A tryptophan on one of the target's helices was the most distinctive residue of the site, with basic side chains nearby and nonpolar patches beyond them. The target was a reverse transcriptase zinc-binding domain-containing protein from Nicotiana.

Target sequence: MYQLLCSMFVKVPWRKLTCNNYASPKWIFILNLAAWGRLNTKDRLAKWGIVSEQKCILCKEQNEIITHLFFECKISTELWGKMLLWQGIRISVMTWKEELHWAVSKMKGENVSAEIYRMAFAGCVYYIWQERNLRVFQSNQRSVGMITR

The starting design was a three-helix minibinder of 64 residues: MTEEDIENLARASRRAAASVDDDDDEEYEEFMKSAWKMIKRAKKNGGISDKLLQKAIKVIFFNP

In silico complex, binder last:
């Protein structure tokens, strides 16, 4: 509702998810980049000529794009699904756009449940991104040429 | 290319990625391409060690 009244540079629809969130600043920074599609996933790095391999390092089955990491990938689906189950909120993991919309629309309040959800969402996104980075760098230790061709 | 140069590029990368301006995605892409060309040129000319090159790739290109 209110999102459509924002400027055309525009209010990101997830502003309430990232504002008034008690999560670590690093979690919020990565969440904002993920929501904007500005995380440097392998599809983007390949577009810029930095890597040639685009397969997701977590599942090794599909190309790494933002919607795969969050949360189509079987590894990330399992993680976020368990966190949702722990909170007792939902049992199914949805697409990235649906998850963002749900978080903004359903968990915008100031109650403890909503605060925990917003922190858990940011933490989940951050943890997945950090784990992906760790694994990519571990793989890269054996082949510097994989990135620097 | 020095460690200070790499730190400056990394800060610029984070600032560019965090901009709320919709036009900034094209500028971010051009920044990343330019930074990559600069680093490759330094590697070819012997102006950056392999260790420092790996650090540059990590902190500039991987949103850590």
């Amino acid at each position: 509702m209110y999102q459509l009244l924002c400027s055309m540079f525009v209010k990101v629809p997830w502003r309430k998810l990232t504002c008034n969130n008690y999560a670590s600043p690093k979690w919020i920074f990565i969440l904002n980049l993920a929501a904007w599609g500005r995380l440097n996933t392998k599809d983007r790095l390949a577009k810029w000529g930095i890597v040639s391999e685009q397969k997701c390092i977590l599942c090794k089955e599909q190309n790494e794009i933002i919607t795969h990491l969050f949360f189509e990938c079987k590894i990330s689906t399992e993680l976020w699904g368990k966190m949702l189950l722990w909170q007792g909120i939902r049992i199914s993991v949805m697409t990235w756009k649906e998850e963002l919309h749900w978080a903004v629309s359903k968990m915008k309040g100031e109650n403890v449940s909503a605060e925990i959800y917003r922190m858990a969402f940011a933490g989940c996104v951050y943890y997945i991104w950090q784990e992906r980075n760790l694994r990519v760098f571990q793989s890269n230790q054996r082949s510097v040429g994989m990135i620097t061709r | 290319m020095t460690e200070e140069d790499i730190e400056n590029l990394a800060r610029a990368s984070r600032r560019a990625a965090a901009s709320v301006d919709d036009d900034d995605d094209e500028e971010y892409e051009e920044f990343m391409k330019s930074a990559w060309k600069m680093i490759k040129r330094a590697k070819k000319n012997g102006g950056i060690s392999d260790k420092l090159l790996q650090k540059a790739i990590k902190v500039i290109f991987f949103n850590p």

Every structure and binding outcome here was predicted by computation, and none was measured. The tryptophan, target W48, lay against the binder's second helix. Each mutant was built on the current lead, initially the starting design, and compared with it. All swaps were in the binder, and residues belonging to the target are marked as such.

W36E replaced a helix 2 tryptophan that lay against target I50, I147 and T148 and hydrogen-bonded to the backbone of target G49. Carrying W36E, the binder was predicted to interact far more weakly than the current lead. It could not be placed reliably on the target, so there were no new contacts to read. A charged carboxylate was probably a poor substitute for a broad ring on this largely nonpolar patch.

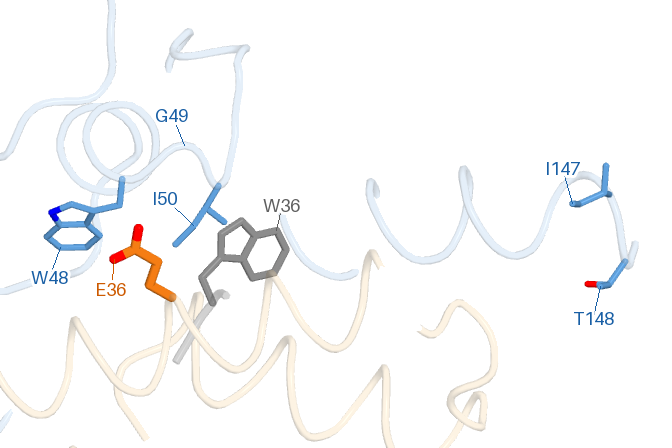
W36E, with the old side chain in gray, the new one in orange, and target W48, G49, I50, I147 and T148 in blue. These views use one predicted model apiece and draw its polar contacts as dashes; the discussion ignores those that don't recur across predictions.

A18T+F62A changed a helix 1 alanine touching target F29 and a helix 3 phenylalanine resting on target V136 and F137. The prediction put this mutant behind the current lead. T18 reached target M8 as well as F29, while A62 made only backbone hydrogen bonds, to target W129 and N133. Uncovering the hydrophobic surface under the ring was a plausible cost, though the threonine may have contributed.

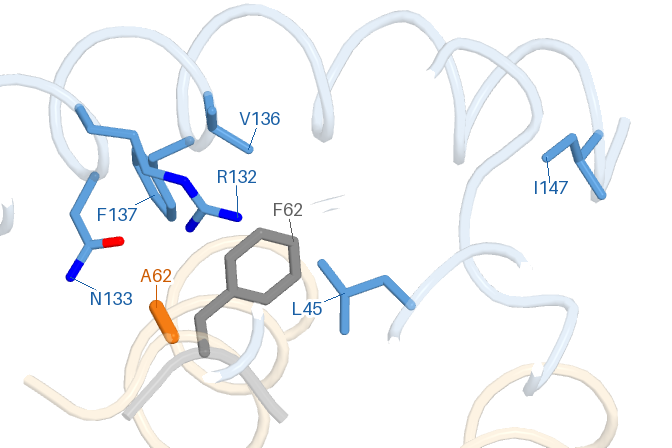
F62A among target L45, N133, V136 and F137.

N63D altered an asparagine in the binder's tail that nestled among target L33, L39, N40 and W129, hydrogen-bonding to the last two. What it produced in the model was much weaker binding. D63 gave up those contacts and bonded to target Q130 and N133 instead. Aspartate lacks the amide's hydrogen-bond donor, and its charge was probably costly to bury in that partly nonpolar pocket.

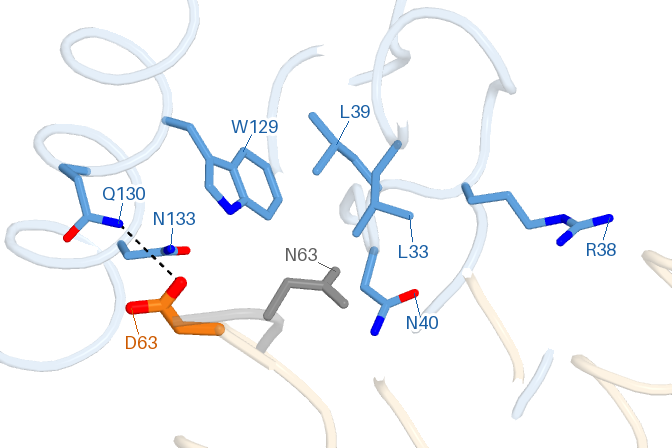
N63D with target L33, L39, N40, W129, Q130 and N133.

D21E+K58F lengthened a loop aspartate whose backbone bonded to target R38, and replaced a helix 3 lysine lying along target F137. The computed verdict was sharply reduced binding. E21 only grazed target R38. F58 met target N133 and F137, but binder F62 lost its own hold on target F137. Either a disturbed loop or competition between the binder's two rings could have been responsible.

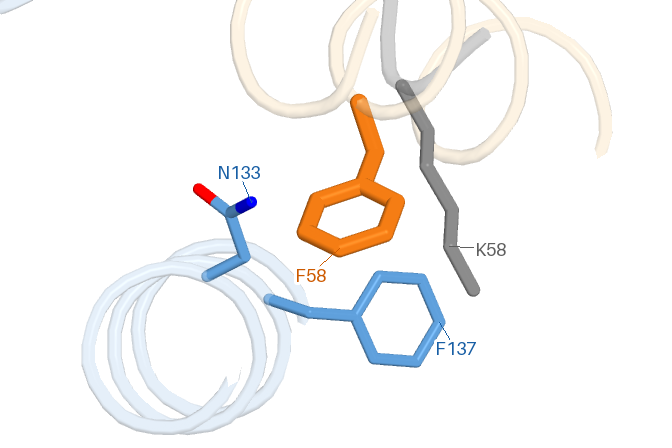
K58F beside target N133 and F137.

I57M changed a helix 3 isoleucine that just brushed target I147. Predicted engagement of the target waned. M57 made only glancing contacts with target I50, N140 and V144, and binder N63 slipped away from target L33 and L39. The longer, more flexible side chain may have shifted how helix 3 and the tail sat, without gaining a firm contact itself.

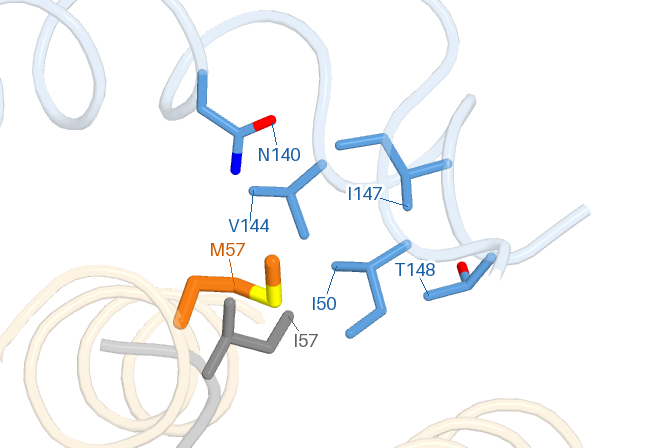
I57M near target I50, N140, V144 and I147.

N63F put an aromatic ring in place of the tail asparagine that bonded to target N40 and touched target L33, L39 and W129. Binding was expected to be stronger than the current lead's, and this mutant became the lead. F63 leaned on target L33 and kept the backbone bond to target W129. Binder Y28 gained contacts with target R38 and R44, although binder W36 and Q54 lost some of theirs. Together with N63D, this suggested that the pocket valued nonpolar bulk above side-chain hydrogen bonds.

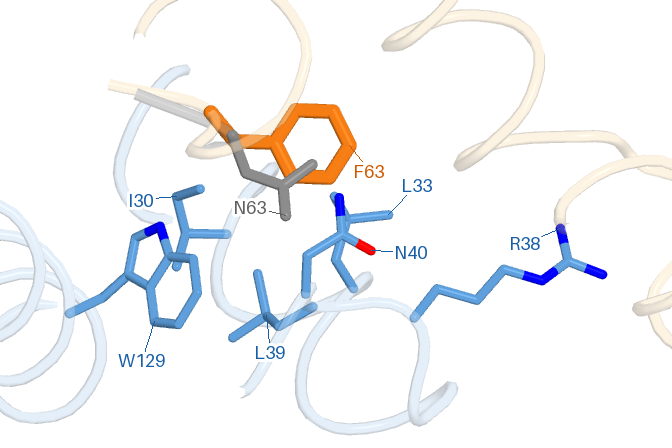
N63F among target I30, L33, L39, N40 and W129.

R14Q+K43F changed a helix 1 arginine lying on target F29 and a helix 2 lysine that scarcely reached target T148. Carrying both, the binder formed a weaker modelled interaction than the current lead. Q14 still touched target F29, and F43 settled against target T148. The contacts did not explain the decline.

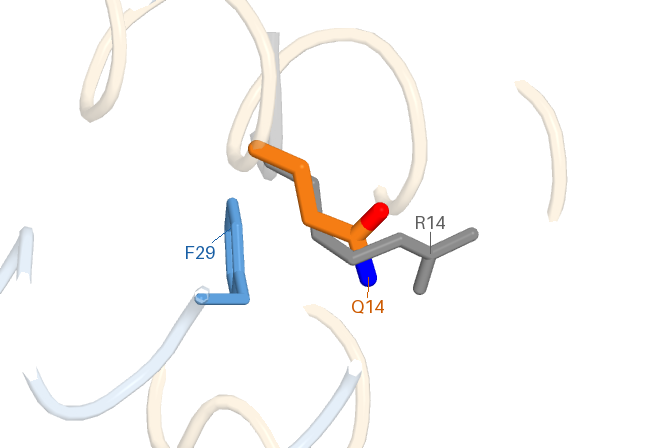
R14Q next to target F29.

W36I substituted a smaller hydrophobic residue for the tryptophan, which in this lead covered target I50 and T148 and bonded to the backbone of target W48. It came out behind the current lead in the prediction. I36 retained only target I50, and binder K33 and I57 lost touch with target W48 and F137, respectively. With W36E, this implied that nonpolar character helped here, but that the indole's size or hydrogen bond mattered too.

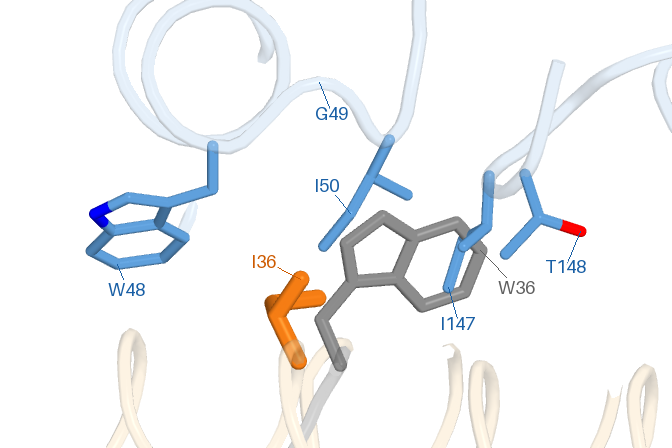
W36I with target W48, G49, I50 and T148.

D25E+L53Y lengthened a helix 2 aspartate salt-bridged to target R38 and R44, and replaced a helix 3 leucine that by now had no lasting target contact. The pair produced tighter predicted binding, and both swaps joined N63F in the lead. E25 kept both salt bridges, while Y53 found no regular partner. Binder V20 gained contact with target W36, and binder W36 with target G49. Glutamate's extra reach may have let the binder sit more comfortably against the arginines, but neither swap was tried alone.

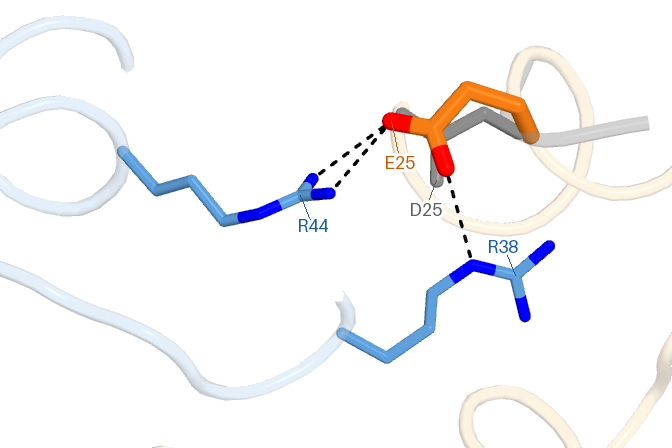
D25E facing target R38 and R44.

K58W+P64Q replaced the lysine on target F137 and the terminal proline, which skimmed target Q130 and N133. The model's verdict was reduced binding. W58 spread across target N133, L134 and F137, and Q64 hydrogen-bonded to target Q130. However, binder I57 left target F137, and binder F62 lost a backbone bond to target W129. The local gains may have come at their neighbors' expense, though this mutant could not show which swap was responsible.

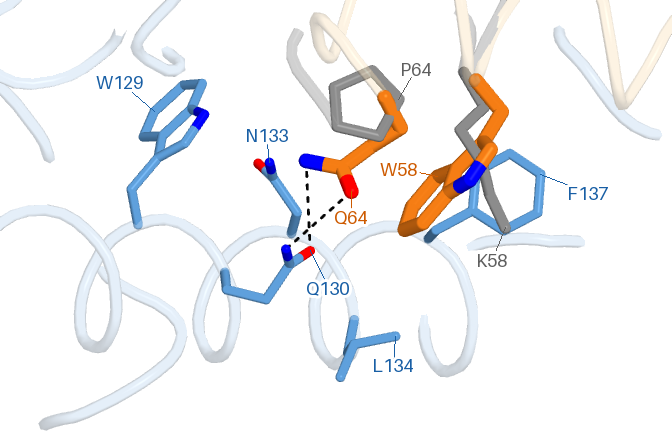
K58W+P64Q with target W129, Q130, N133, L134 and F137.

Y53F removed the hydroxyl from the helix 3 tyrosine, which had no persistent contact with the target. Computed engagement stayed about the same, and the lead kept its tyrosine. F53 likewise made no lasting contact, so the hydroxyl appeared dispensable. Whether a ring here offered anything over the original leucine remained open.

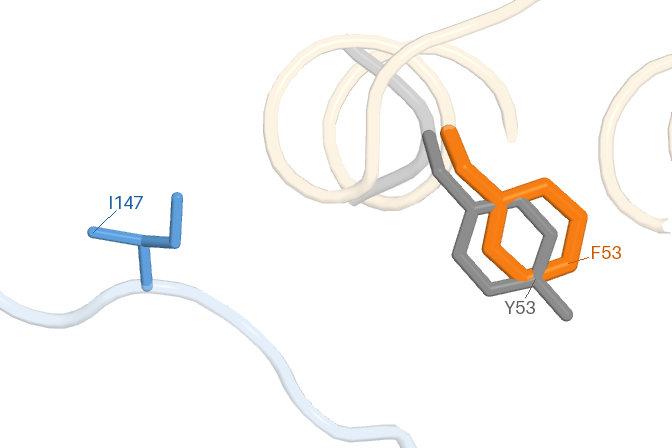
Y53F shown with target I147.

A17D+A18Y changed adjacent helix 1 alanines. A17 touched target L33 and bonded through its backbone to target R38, while A18 now touched target F9. Binding was expected to be far weaker than the current lead's. The binder shifted on the target, with D17 still against target L33 and Y18 on target F29, and both A16 and D17 lacked the earlier backbone bonds to target R38. A charge beside leucine, a bulky ring in a close fit, or both probably pushed this helix out of register.

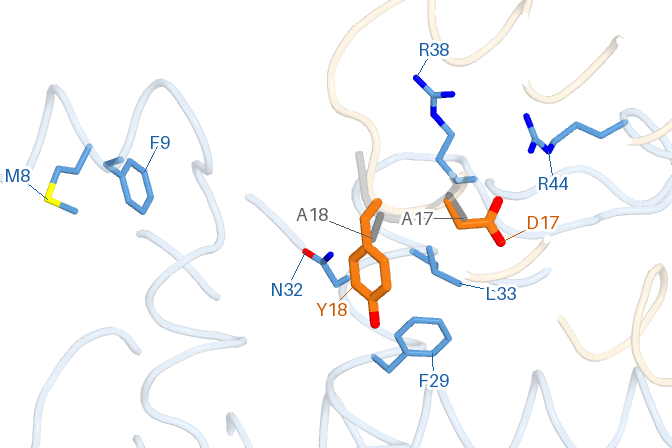
A17D+A18Y near target F9, F29, L33 and R38.

A18P+D21V replaced the alanine on target F9 and the loop aspartate, which in this lead formed a salt bridge with target K11. With these swaps, the predicted interaction was much weaker than the current lead's. P18 touched target F9, F29 and L33, but V21 had no stable partner, and binder S19 lost its backbone bond to target R38. Proline could have distorted the end of the helix, and valine could not replace the charge pair.

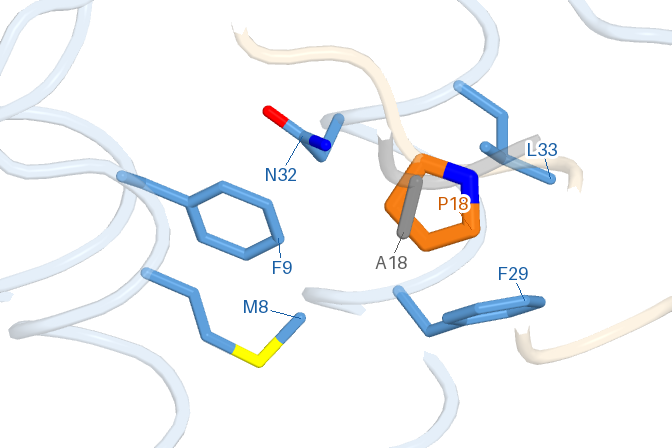
A18P beside target F9, F29 and L33.

R14E+D21F reversed the charge of the arginine on target F29 and exchanged the aspartate paired with target K11 for a ring. The mutant was predicted to fall far behind the current lead. E14 stayed on target F29 and F21 found target F9, but the bridge to target K11 was gone, as were binder E29's bonds to target R44 and W48. Every mutant altering D21 had fared badly, hinting that a short acid suited this loop, although each had carried a second swap.

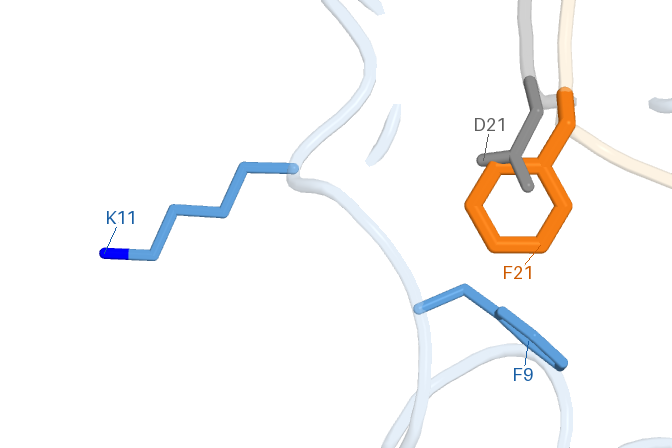
D21F with target F9 and K11.

A18V+Y28H changed the alanine on target F9 and a helix 2 tyrosine that lay against target R38 and W48, hydrogen-bonding to target N40 and the R38 backbone. The result was far weaker modelled binding. V18 touched target M8, F9 and F29, whereas H28 traded the tyrosine's whole network for a hydrogen bond to target R44. Histidine was probably too short to span those partners, though crowding by the branched valine could not be excluded.

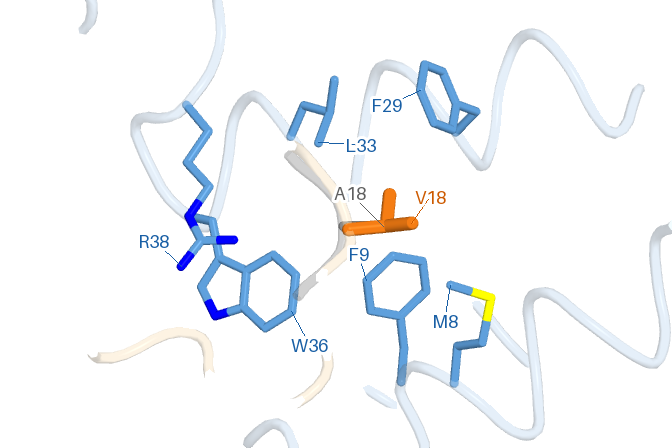
A18V among target M8, F9, F29 and L33.

P64Q changed only the terminal proline, which lightly touched target Q130 and N133. The predicted verdict was greatly reduced binding. Q64 touched the same pair just as lightly, yet the neighboring phenylalanines picked up new partners, and binder A16 and A17 lost contacts with target R38 and L33. Proline's rigidity may have held the tail in a shape that suited the wider interface. The milder loss with K58W+P64Q suggested that the tryptophan had partly compensated there.

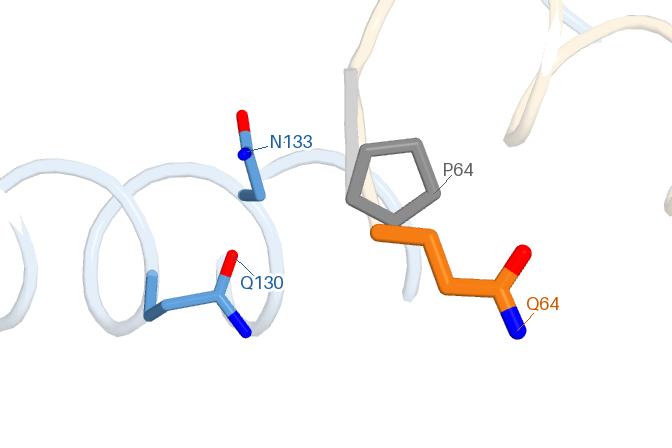
P64Q next to target Q130 and N133.

E29D+K58W shortened a helix 2 glutamate that bridged target R44 and K47 and both touched and hydrogen-bonded to target W48. It also replaced the lysine on target F137. Predicted engagement intensified, and the mutant became the lead. D29 kept both salt bridges and the hydrogen bond, while W58 covered target N133, L134 and F137, this time with P64 intact. The indole's wider coverage was a likely contributor, in keeping with the two P64Q mutants, but the share due to E29D was unresolved.

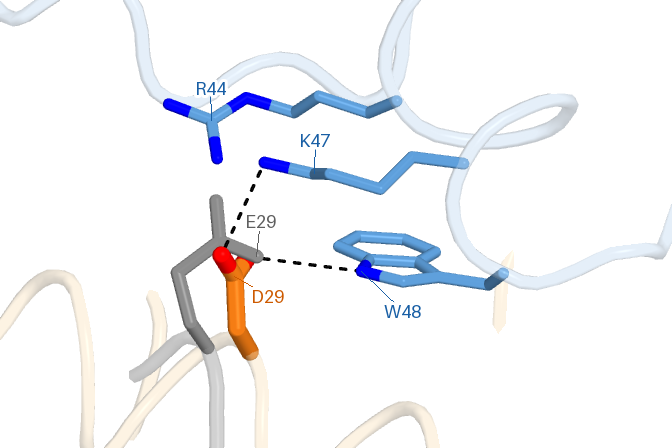
E29D facing target R44, K47 and W48.

That mutant was the best design overall, carrying D25E+E29D+L53Y+K58W+N63F. It was predicted to bind far better than the starting design, and its interface was modelled with confidence.

Final sequence: MTEEDIENLARASRRAAASVDDDDEEEYDEFMKSAWKMIKRAKKNGGISDKLYQKAIWVIFFFP

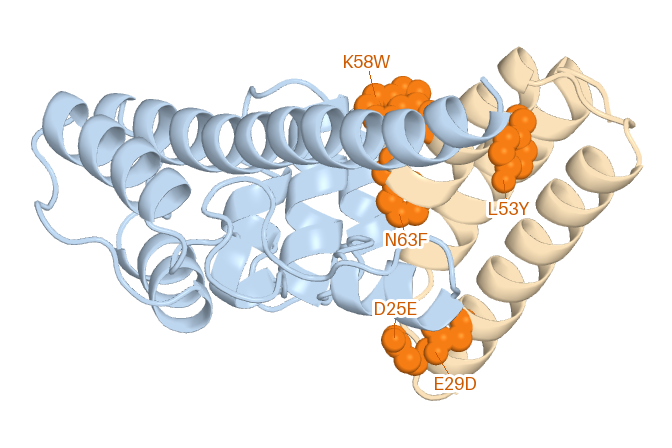
The whole final complex, with the target in pale blue, the binder in pale orange, and side chains that differ from the start as orange spheres.

Overall, the predictions favored acids facing the target's basic cluster and large aromatics on its nonpolar patches. On helix 2, E25 and D29 paired with target R38, R44 and K47, while Y28, M32 and K33 surrounded target W48, and a tryptophan at binder position 36 covered target I50. On helix 3 and the tail, W58 and F62 sat around target F137, F61 met target W48 and I50, and F63 rested on target L33. Binder position 53 accepted tyrosine or phenylalanine about equally.

The predictions also favored keeping I57 and the terminal proline. On the less certain evidence of paired swaps, they favored small alanines at binder positions 17 and 18 and aspartate at 21, along the stretch whose backbone held target R38. They argued against an acid at binder position 36 or 63, against shrinking the interface aromatics, and against gaining a local contact at the price of the backbone hydrogen bonds around it.